Mutating a minibinder against an FdtA/QdtA family cupin protein

The target, an FdtA/QdtA family cupin domain-containing protein from Betaproteobacteria: MLSTLDGIAGTTQLPAGVALVSVASCKDARGRLFALEQPSPVPFPPVRTFVIRDVPPGQARGRHAQSCHEFLWLLSGSCVATVHDGRTGATIHLRAEEHALTMAPGVWIGLGDFEHGTVLLVLASKRYSETQSFSEPQPALIAAHTQRS

The starting binder, 77 residues long: MSYIAYASSDGEKVGDVKIERSGKNKWTLEFVPYSRKYLEVDLTFKDVETVEEVVEEAENNLKSLGIDVEITVEEEQ

A model of the two together, with the target as the first chain:
Amino acid sequence: MLSTLDGIAGTTQLPAGVALVSVASCKDARGRLFALEQPSPVPFPPVRTFVIRDVPPGQARGRHAQSCHEFLWLLSGSCVATVHDGRTGATIHLRAEEHALTMAPGVWIGLGDFEHGTVLLVLASKRYSETQSFSEPQPALIAAHTQRS
Amino acid sequence: MSYIAYASSDGEKVGDVKIERSGKNKWTLEFVPYSRKYLEVDLTFKDVETVEEVVEEAENNLKSLGIDVEITVEEEQ
């Protein structure tokens, strides 16, 4: 049963190595529960988890490419993610809860325009000490990983 | 030079699209959805000659981001 993905197989991903995924939740009289599981919505085994919050007005975060996969999910608020693969860029206006941004190694990202009270959760596929950072997008690294993902 | 366009899914308009030439063979595209089903996304392109190519690449890029829409150019400004 392999015919259902034919329309996707030839699609050029741009920026390469970037995707938006839905984060499902369950809601009942006790509140709302979100779960981050593998392989969906998290398409890689997370090794490192960190949180960014209390970003001052006008302050940017990131502005680099890293040698690991990342999954970015807002628990509250909003921000603007600018991503670039070395050829093409996109600006994605992220909001809390329903969507997360995933990135392959080598994708450049800058984060800005954080709304007051924004909380960003990040899952990464490598320890901080094992992660290389680059000031520019790394197209060769992206290409090496988009055929696995 | 700029173009006014729209995005549709299954024949229903789902967002406004604005396409602007930003230089020789360079373009920007802004997708502004009507509902929270989609996120707002801005794309940039280089080494692209025509608006028709921009539309094709933008459709592919949005689809890979999970936004499966068709873009129809209405008007050049």

The binder's strand 4 and the preceding loop run alongside target residues G89 to R95, while its helix 1 rests on target L14 and V18. All structures and outcomes here are computed, not measured, with binding judged from how well each predicted interface scores. Every mutation is in the binder and is made on the current lead, initially the starting design.

Design 1. What do E57Q and L65S do in helix 1? Prediction: The design ranks lower and has no reliable pose. E57 has no steady contact, but L65 packs against target V18, so shrinking it to polar serine probably costs hydrophobic contact.

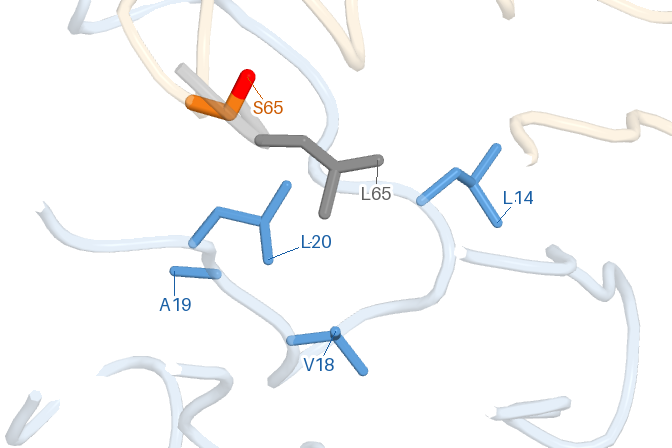
L65S overlaid on the earlier pose near target L14, V18 and L20, with old side chains gray, new ones orange and target residues blue. Dashes in these pictures mark polar contacts in a single prediction; the description keeps to bonds found in a majority of the models.

Design 2. How do Y38E, E40I, D42Y and K46L fare? Prediction: They come out behind, with placement uncertain. E40 and D42 pair backbones with target H93 and T91, and new side chains might disturb that pairing, though no single cause is isolated.

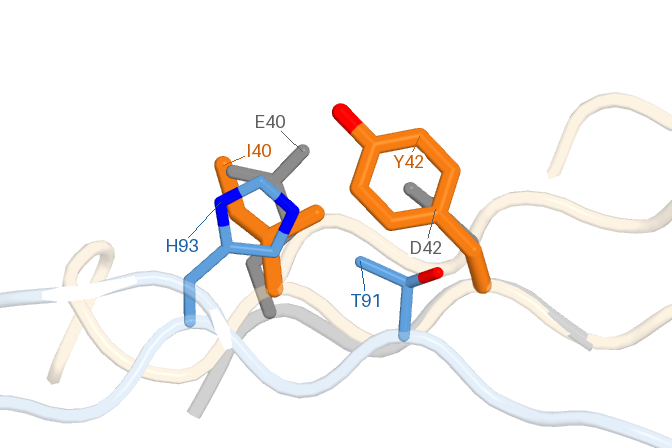
D42Y and E40I overlaid on the earlier pose beside target T91 and H93.

Design 3. What about L43E with E57Q? Prediction: The pair ranks lower, without a dependable pose. L43, in strand 4, packs against target A90, whose methyl group is likely a poor neighbour for a charge.

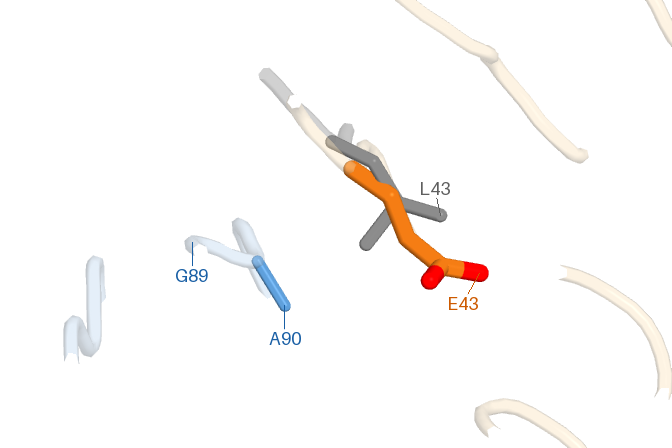
L43E beside target G89 and A90.

Design 4. What follows from L39F, L43I, S64K and L65F? Prediction: This design falls behind and cannot be placed confidently. Loop residue L39 nestles among target L20, L94, R95 and H99. Aromatic rings here and at 65 may fit poorly.

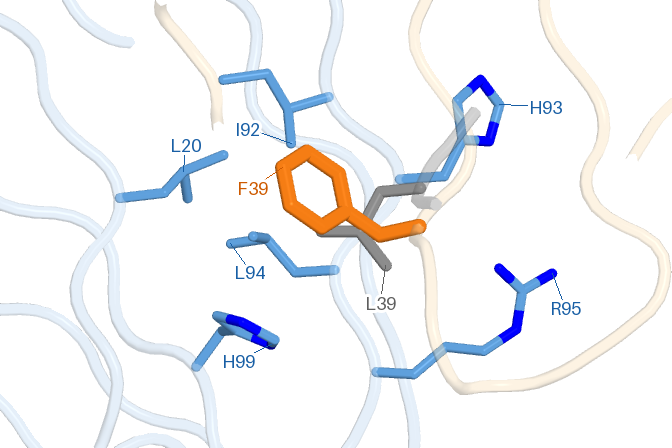
L39F among target L20, L94, R95 and H99.

Design 5. Do D42Y, F45Y, K46S and N60G help? Prediction: They rank lower, and the pose is unresolved. Of the four original residues, only D42 engages the target steadily, making tyrosine there the likeliest suspect.

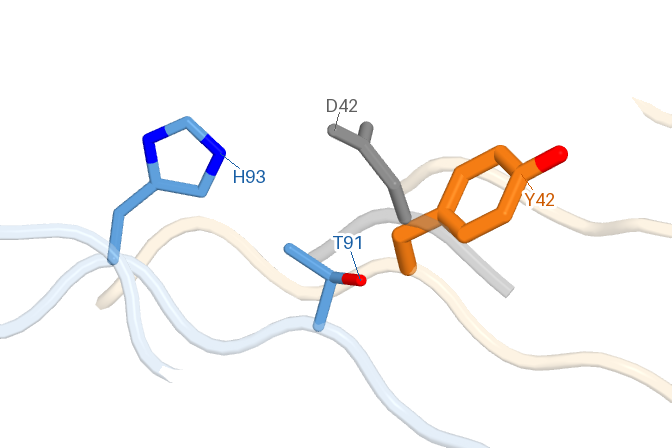
D42Y near target T91 and H93.

Design 6. What does L39Y do alone? Prediction: It comes out behind, with no trustworthy pose. The space by target L20 and H99 that holds leucine seems unsuited to a large, rigid ring.

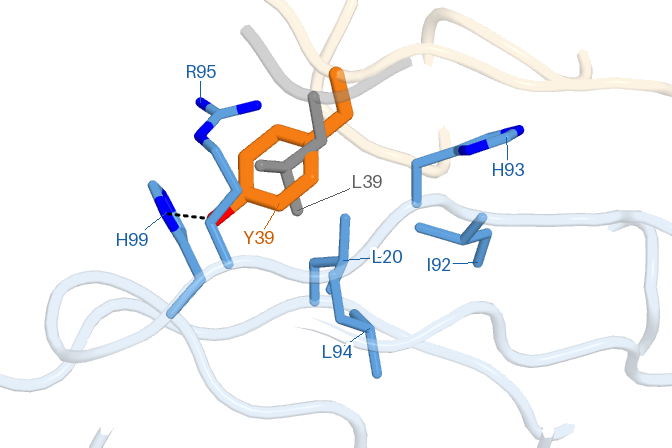
L39Y near target L20, R95 and H99.

Design 7. Where do K37V, E40Y, K46R and K63E land? Prediction: They rank below the current lead, with docking uncertain. Only E40 has substantial contact, against target H93. Tyrosine may sit badly there, but the mutations cannot be separated.

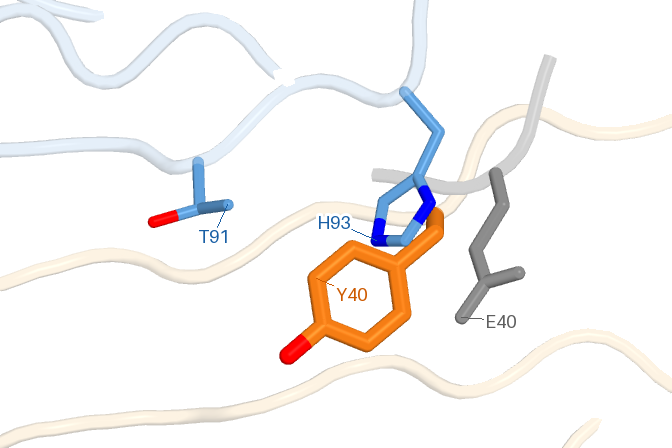
E40Y beside target T91 and H93.

Design 8. What does D42E do in strand 4? Prediction: It comes out ahead and becomes the current lead. Glutamate, one carbon longer, keeps the backbone bond to target T91 and trades a hydrogen bond to target H93 for packing on T91. The binder shifts, gaining contact with target Q13 and L14 while losing packing on A90, I92 and L94. The benefit may lie in this repositioning.

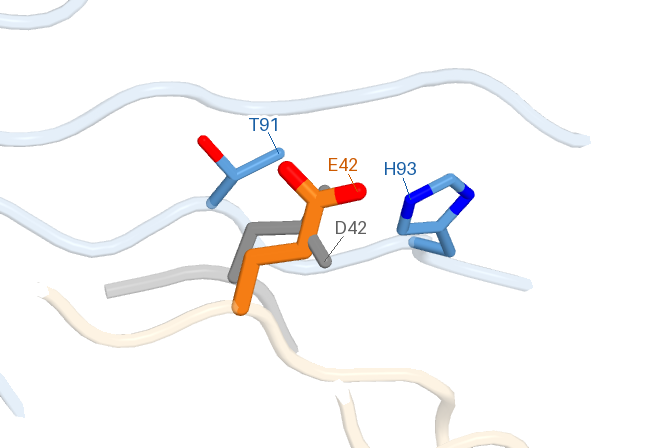
D42E beside target T91 and H93.

Design 9. How do R36M, V41L, V48M and E57L perform? Prediction: The design ranks far lower and lacks a credible pose. R36 lies against target R95, and E57 now touches target G10 and Q13. Hydrophobic replacements may suit these largely polar surroundings poorly.

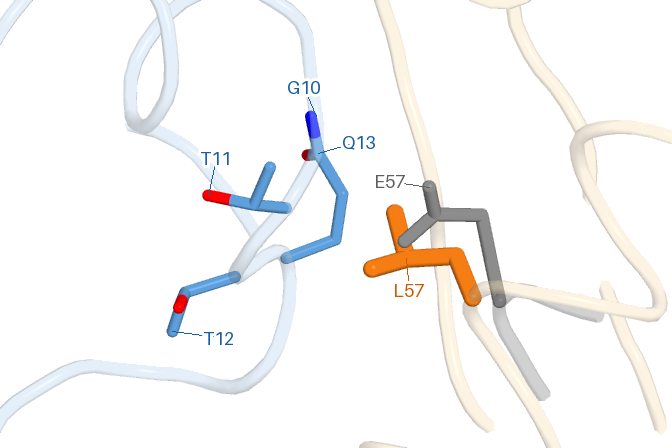
E57L near target G10 and Q13.

Design 10. What happens with L39N, E40R, N61S and L65I? Prediction: The set ranks higher and is carried forward. N39 still packs on target L20, and its amide can hydrogen-bond, here to the backbone of target H93. R40 preserves the pairing with H93, while S61 only grazes target L14. As the pose shifts, I65 packs against target P15, V18 and I92 and bonds backbone to backbone with L20. Binder V41 and L43 regain their packing, although F45 and E57 lose theirs on target Q13. The credit cannot be divided.

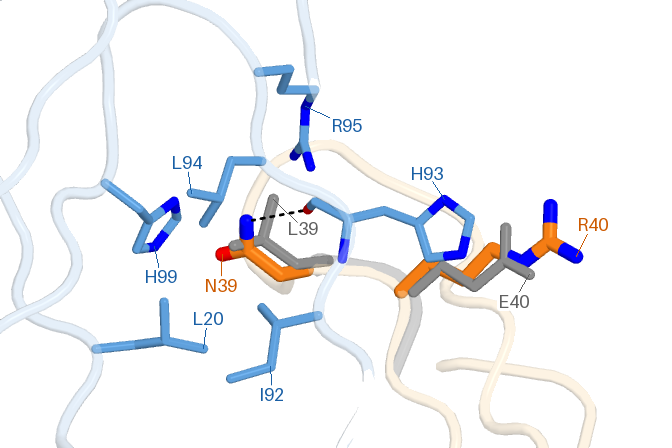
L39N and E40R near target L20 and H93.

Design 11. What comes of S35M, R36L, I65R and G66D? Prediction: They come out far behind, with no settled pose. I65R puts a charge where isoleucine meets nonpolar target P15, V18 and I92, a plausible cause, though losing R36 may also matter.

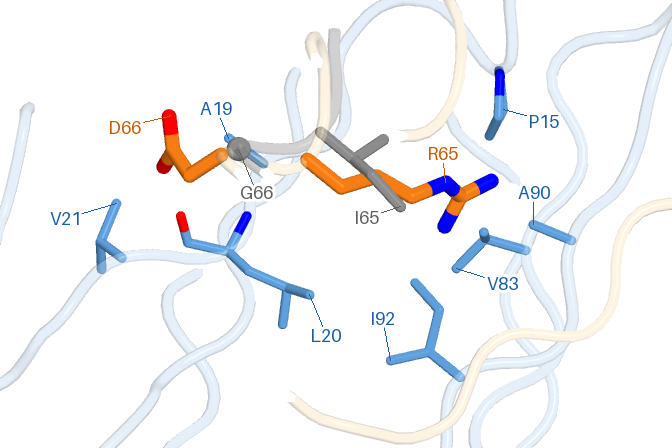
I65R and G66D overlaid on the earlier pose near target P15, L20 and I92.

Design 12. How about N39T, V41I, L43E and E57D? Prediction: The ranking drops sharply, and placement is unreliable. Shorter threonine may miss N39's bond to target H93, and glutamate again replaces the leucine facing target A90.

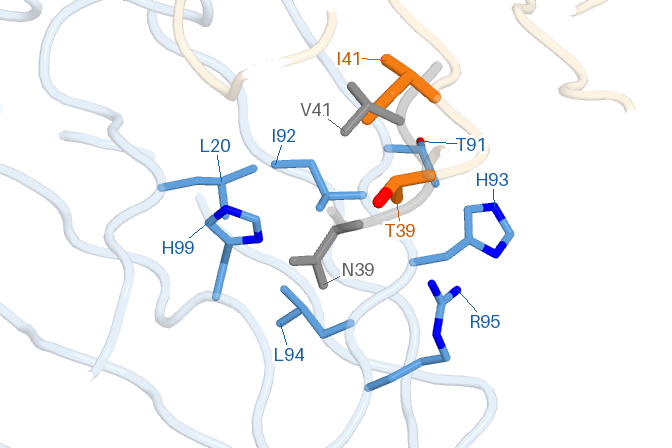
N39T and V41I near target L20, I92 and H93.

Design 13. What is the effect of S35D and E42Y? Prediction: The pair ranks lower. Y42 keeps glutamate's backbone bond and packing with target T91, and position 35 has no steady contact either way, so the contacts leave the decline unexplained.

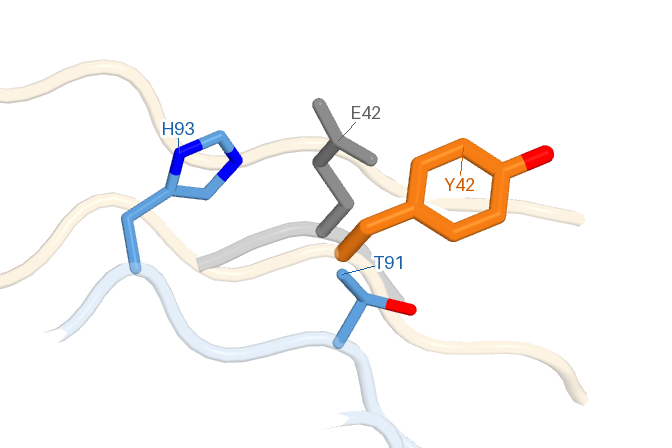
E42Y beside target T91 and H93.

Design 14. What do M1G and L43V bring? Prediction: They come out ahead, giving a new lead. Position 1 makes no steady contact, and V43 only brushes target Q13, G89 and A90. However, binder F45 and E57 now pack on Q13, and K46 bonds to it through its backbone. The smaller valine may let Q13 approach.

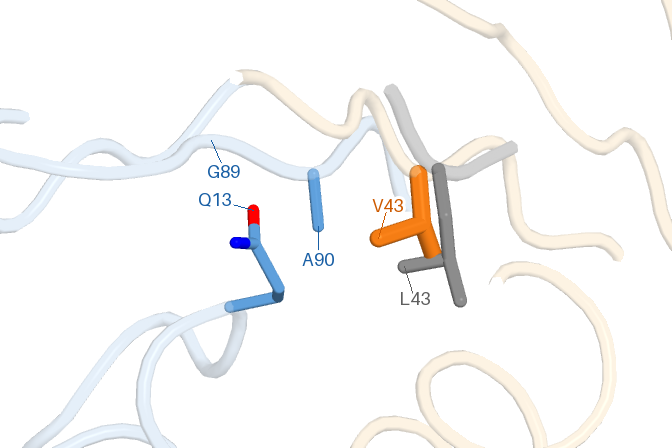
L43V near target Q13, G89 and A90.

Design 15. How do V48L and N60G compare with the current lead? Prediction: They rank higher and are kept. Both positions, in a loop and helix 1 respectively, scarcely touch the target before or after. The gain appears indirect: binder E57 now hydrogen-bonds to the backbone of target Q13, and S64 to target T12.

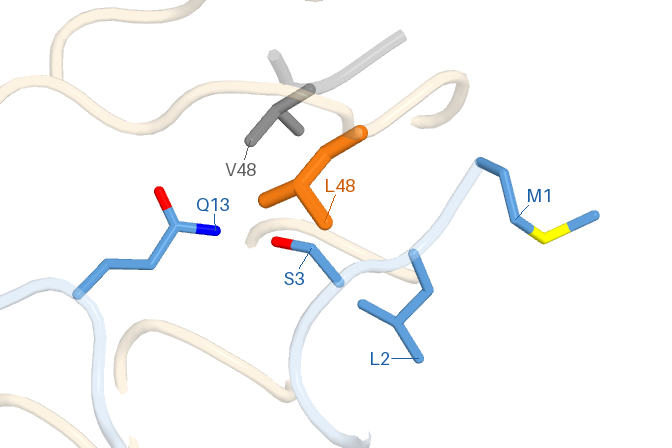
V48L near target M1, L2, S3 and Q13.

Design 16. What do S35T and the reversal G60N change? Prediction: The design comes out about level, so the lead stays. Position 35 loses a faint touch on target R95, and either residue at 60 just skims target T12. This hints that V48L matters more than N60G in design 15.

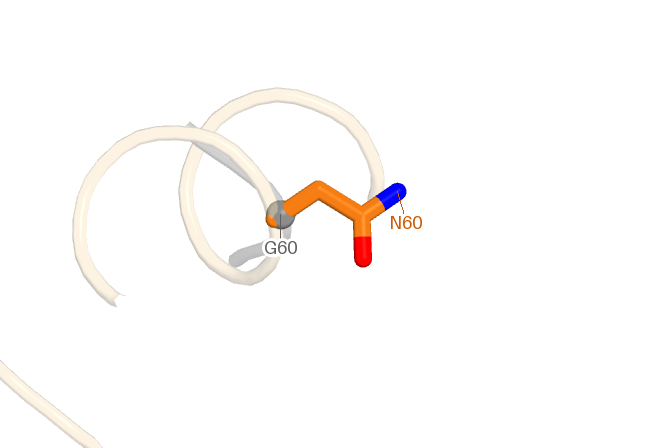
G60N, with no target residue near enough to draw.

Design 17. Where do S35D, R40M, D47W and S64Q rank? Prediction: They rank far lower, leaving the pose in doubt. Longer glutamine may break S64's hydrogen bond to target T12, and methionine alters the residue against target H93, but neither effect is isolated.

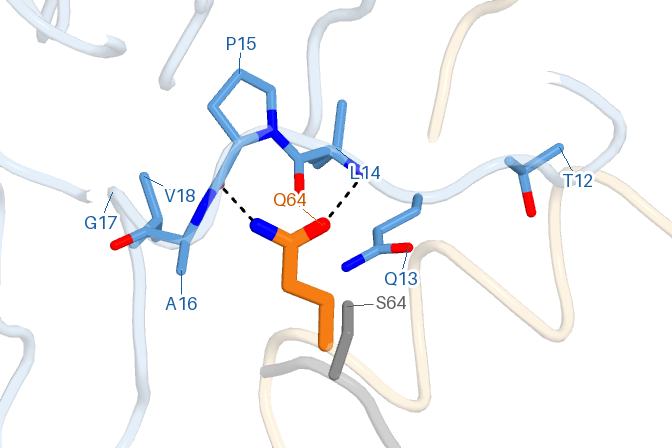
S64Q beside target T12 to V18.

Design 18. What results from R36E and L48V? Prediction: The pair comes out far behind. R36 forms a salt bridge with target E98 despite the like charge of target R95 nearby, and E36 bridges to R95 instead. Position 48 still only grazes target Q13, yet both hydrogen bonds gained in design 15 disappear. The reversal at 48 may therefore share responsibility.

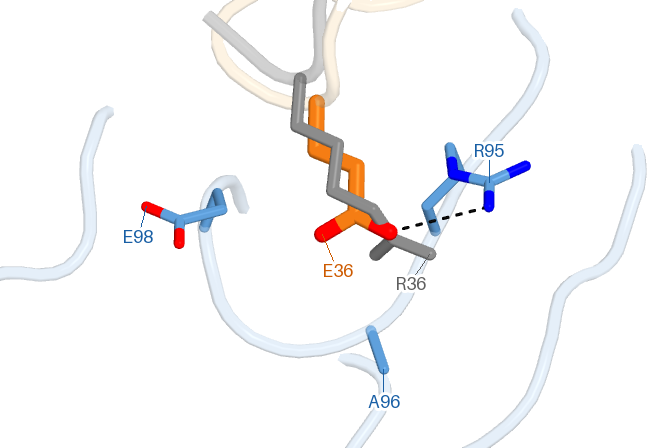
R36E near target R95, A96 and E98.

Design 15 is the best overall, ranking far above the start with a confidently predicted interface. It carries M1G, L39N, E40R, D42E, L43V, V48L, N60G, N61S and L65I.

Its sequence: GSYIAYASSDGEKVGDVKIERSGKNKWTLEFVPYSRKYNRVEVTFKDLETVEEVVEEAEGSLKSIGIDVEITVEEEQ

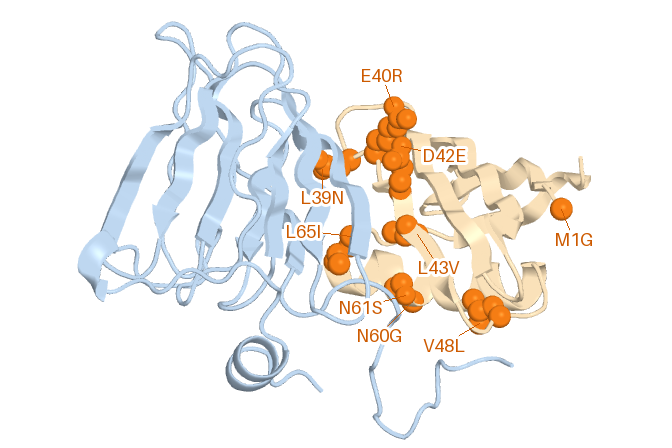
The final complex, target pale blue and binder pale orange, with side chains that differ from the start as orange spheres.

What does this target want from a binder? The predictions favor backbone pairing with target T91 and H93, supplied by binder E42 and R40. Compact hydrophobic side chains suit the neighbouring surface: binder V41 on target I92, V43 on L14 and A90, and I65 and I67 on L14 and L20 respectively. Polar groups suit the edges: binder N39 bonds to target H93 and H99, R36 pairs with E98, and E57, S61 and S64 bond to T12 or Q13. Binder F45 and K46 also hold target Q13, and L48 may help indirectly.

The predictions disfavor tyrosine at binder position 39. With less certainty, because these mutations come in groups, they also argue against phenylalanine at 39, tyrosine at 42, glutamate at 43, serine, phenylalanine or arginine at 65, and replacing R36.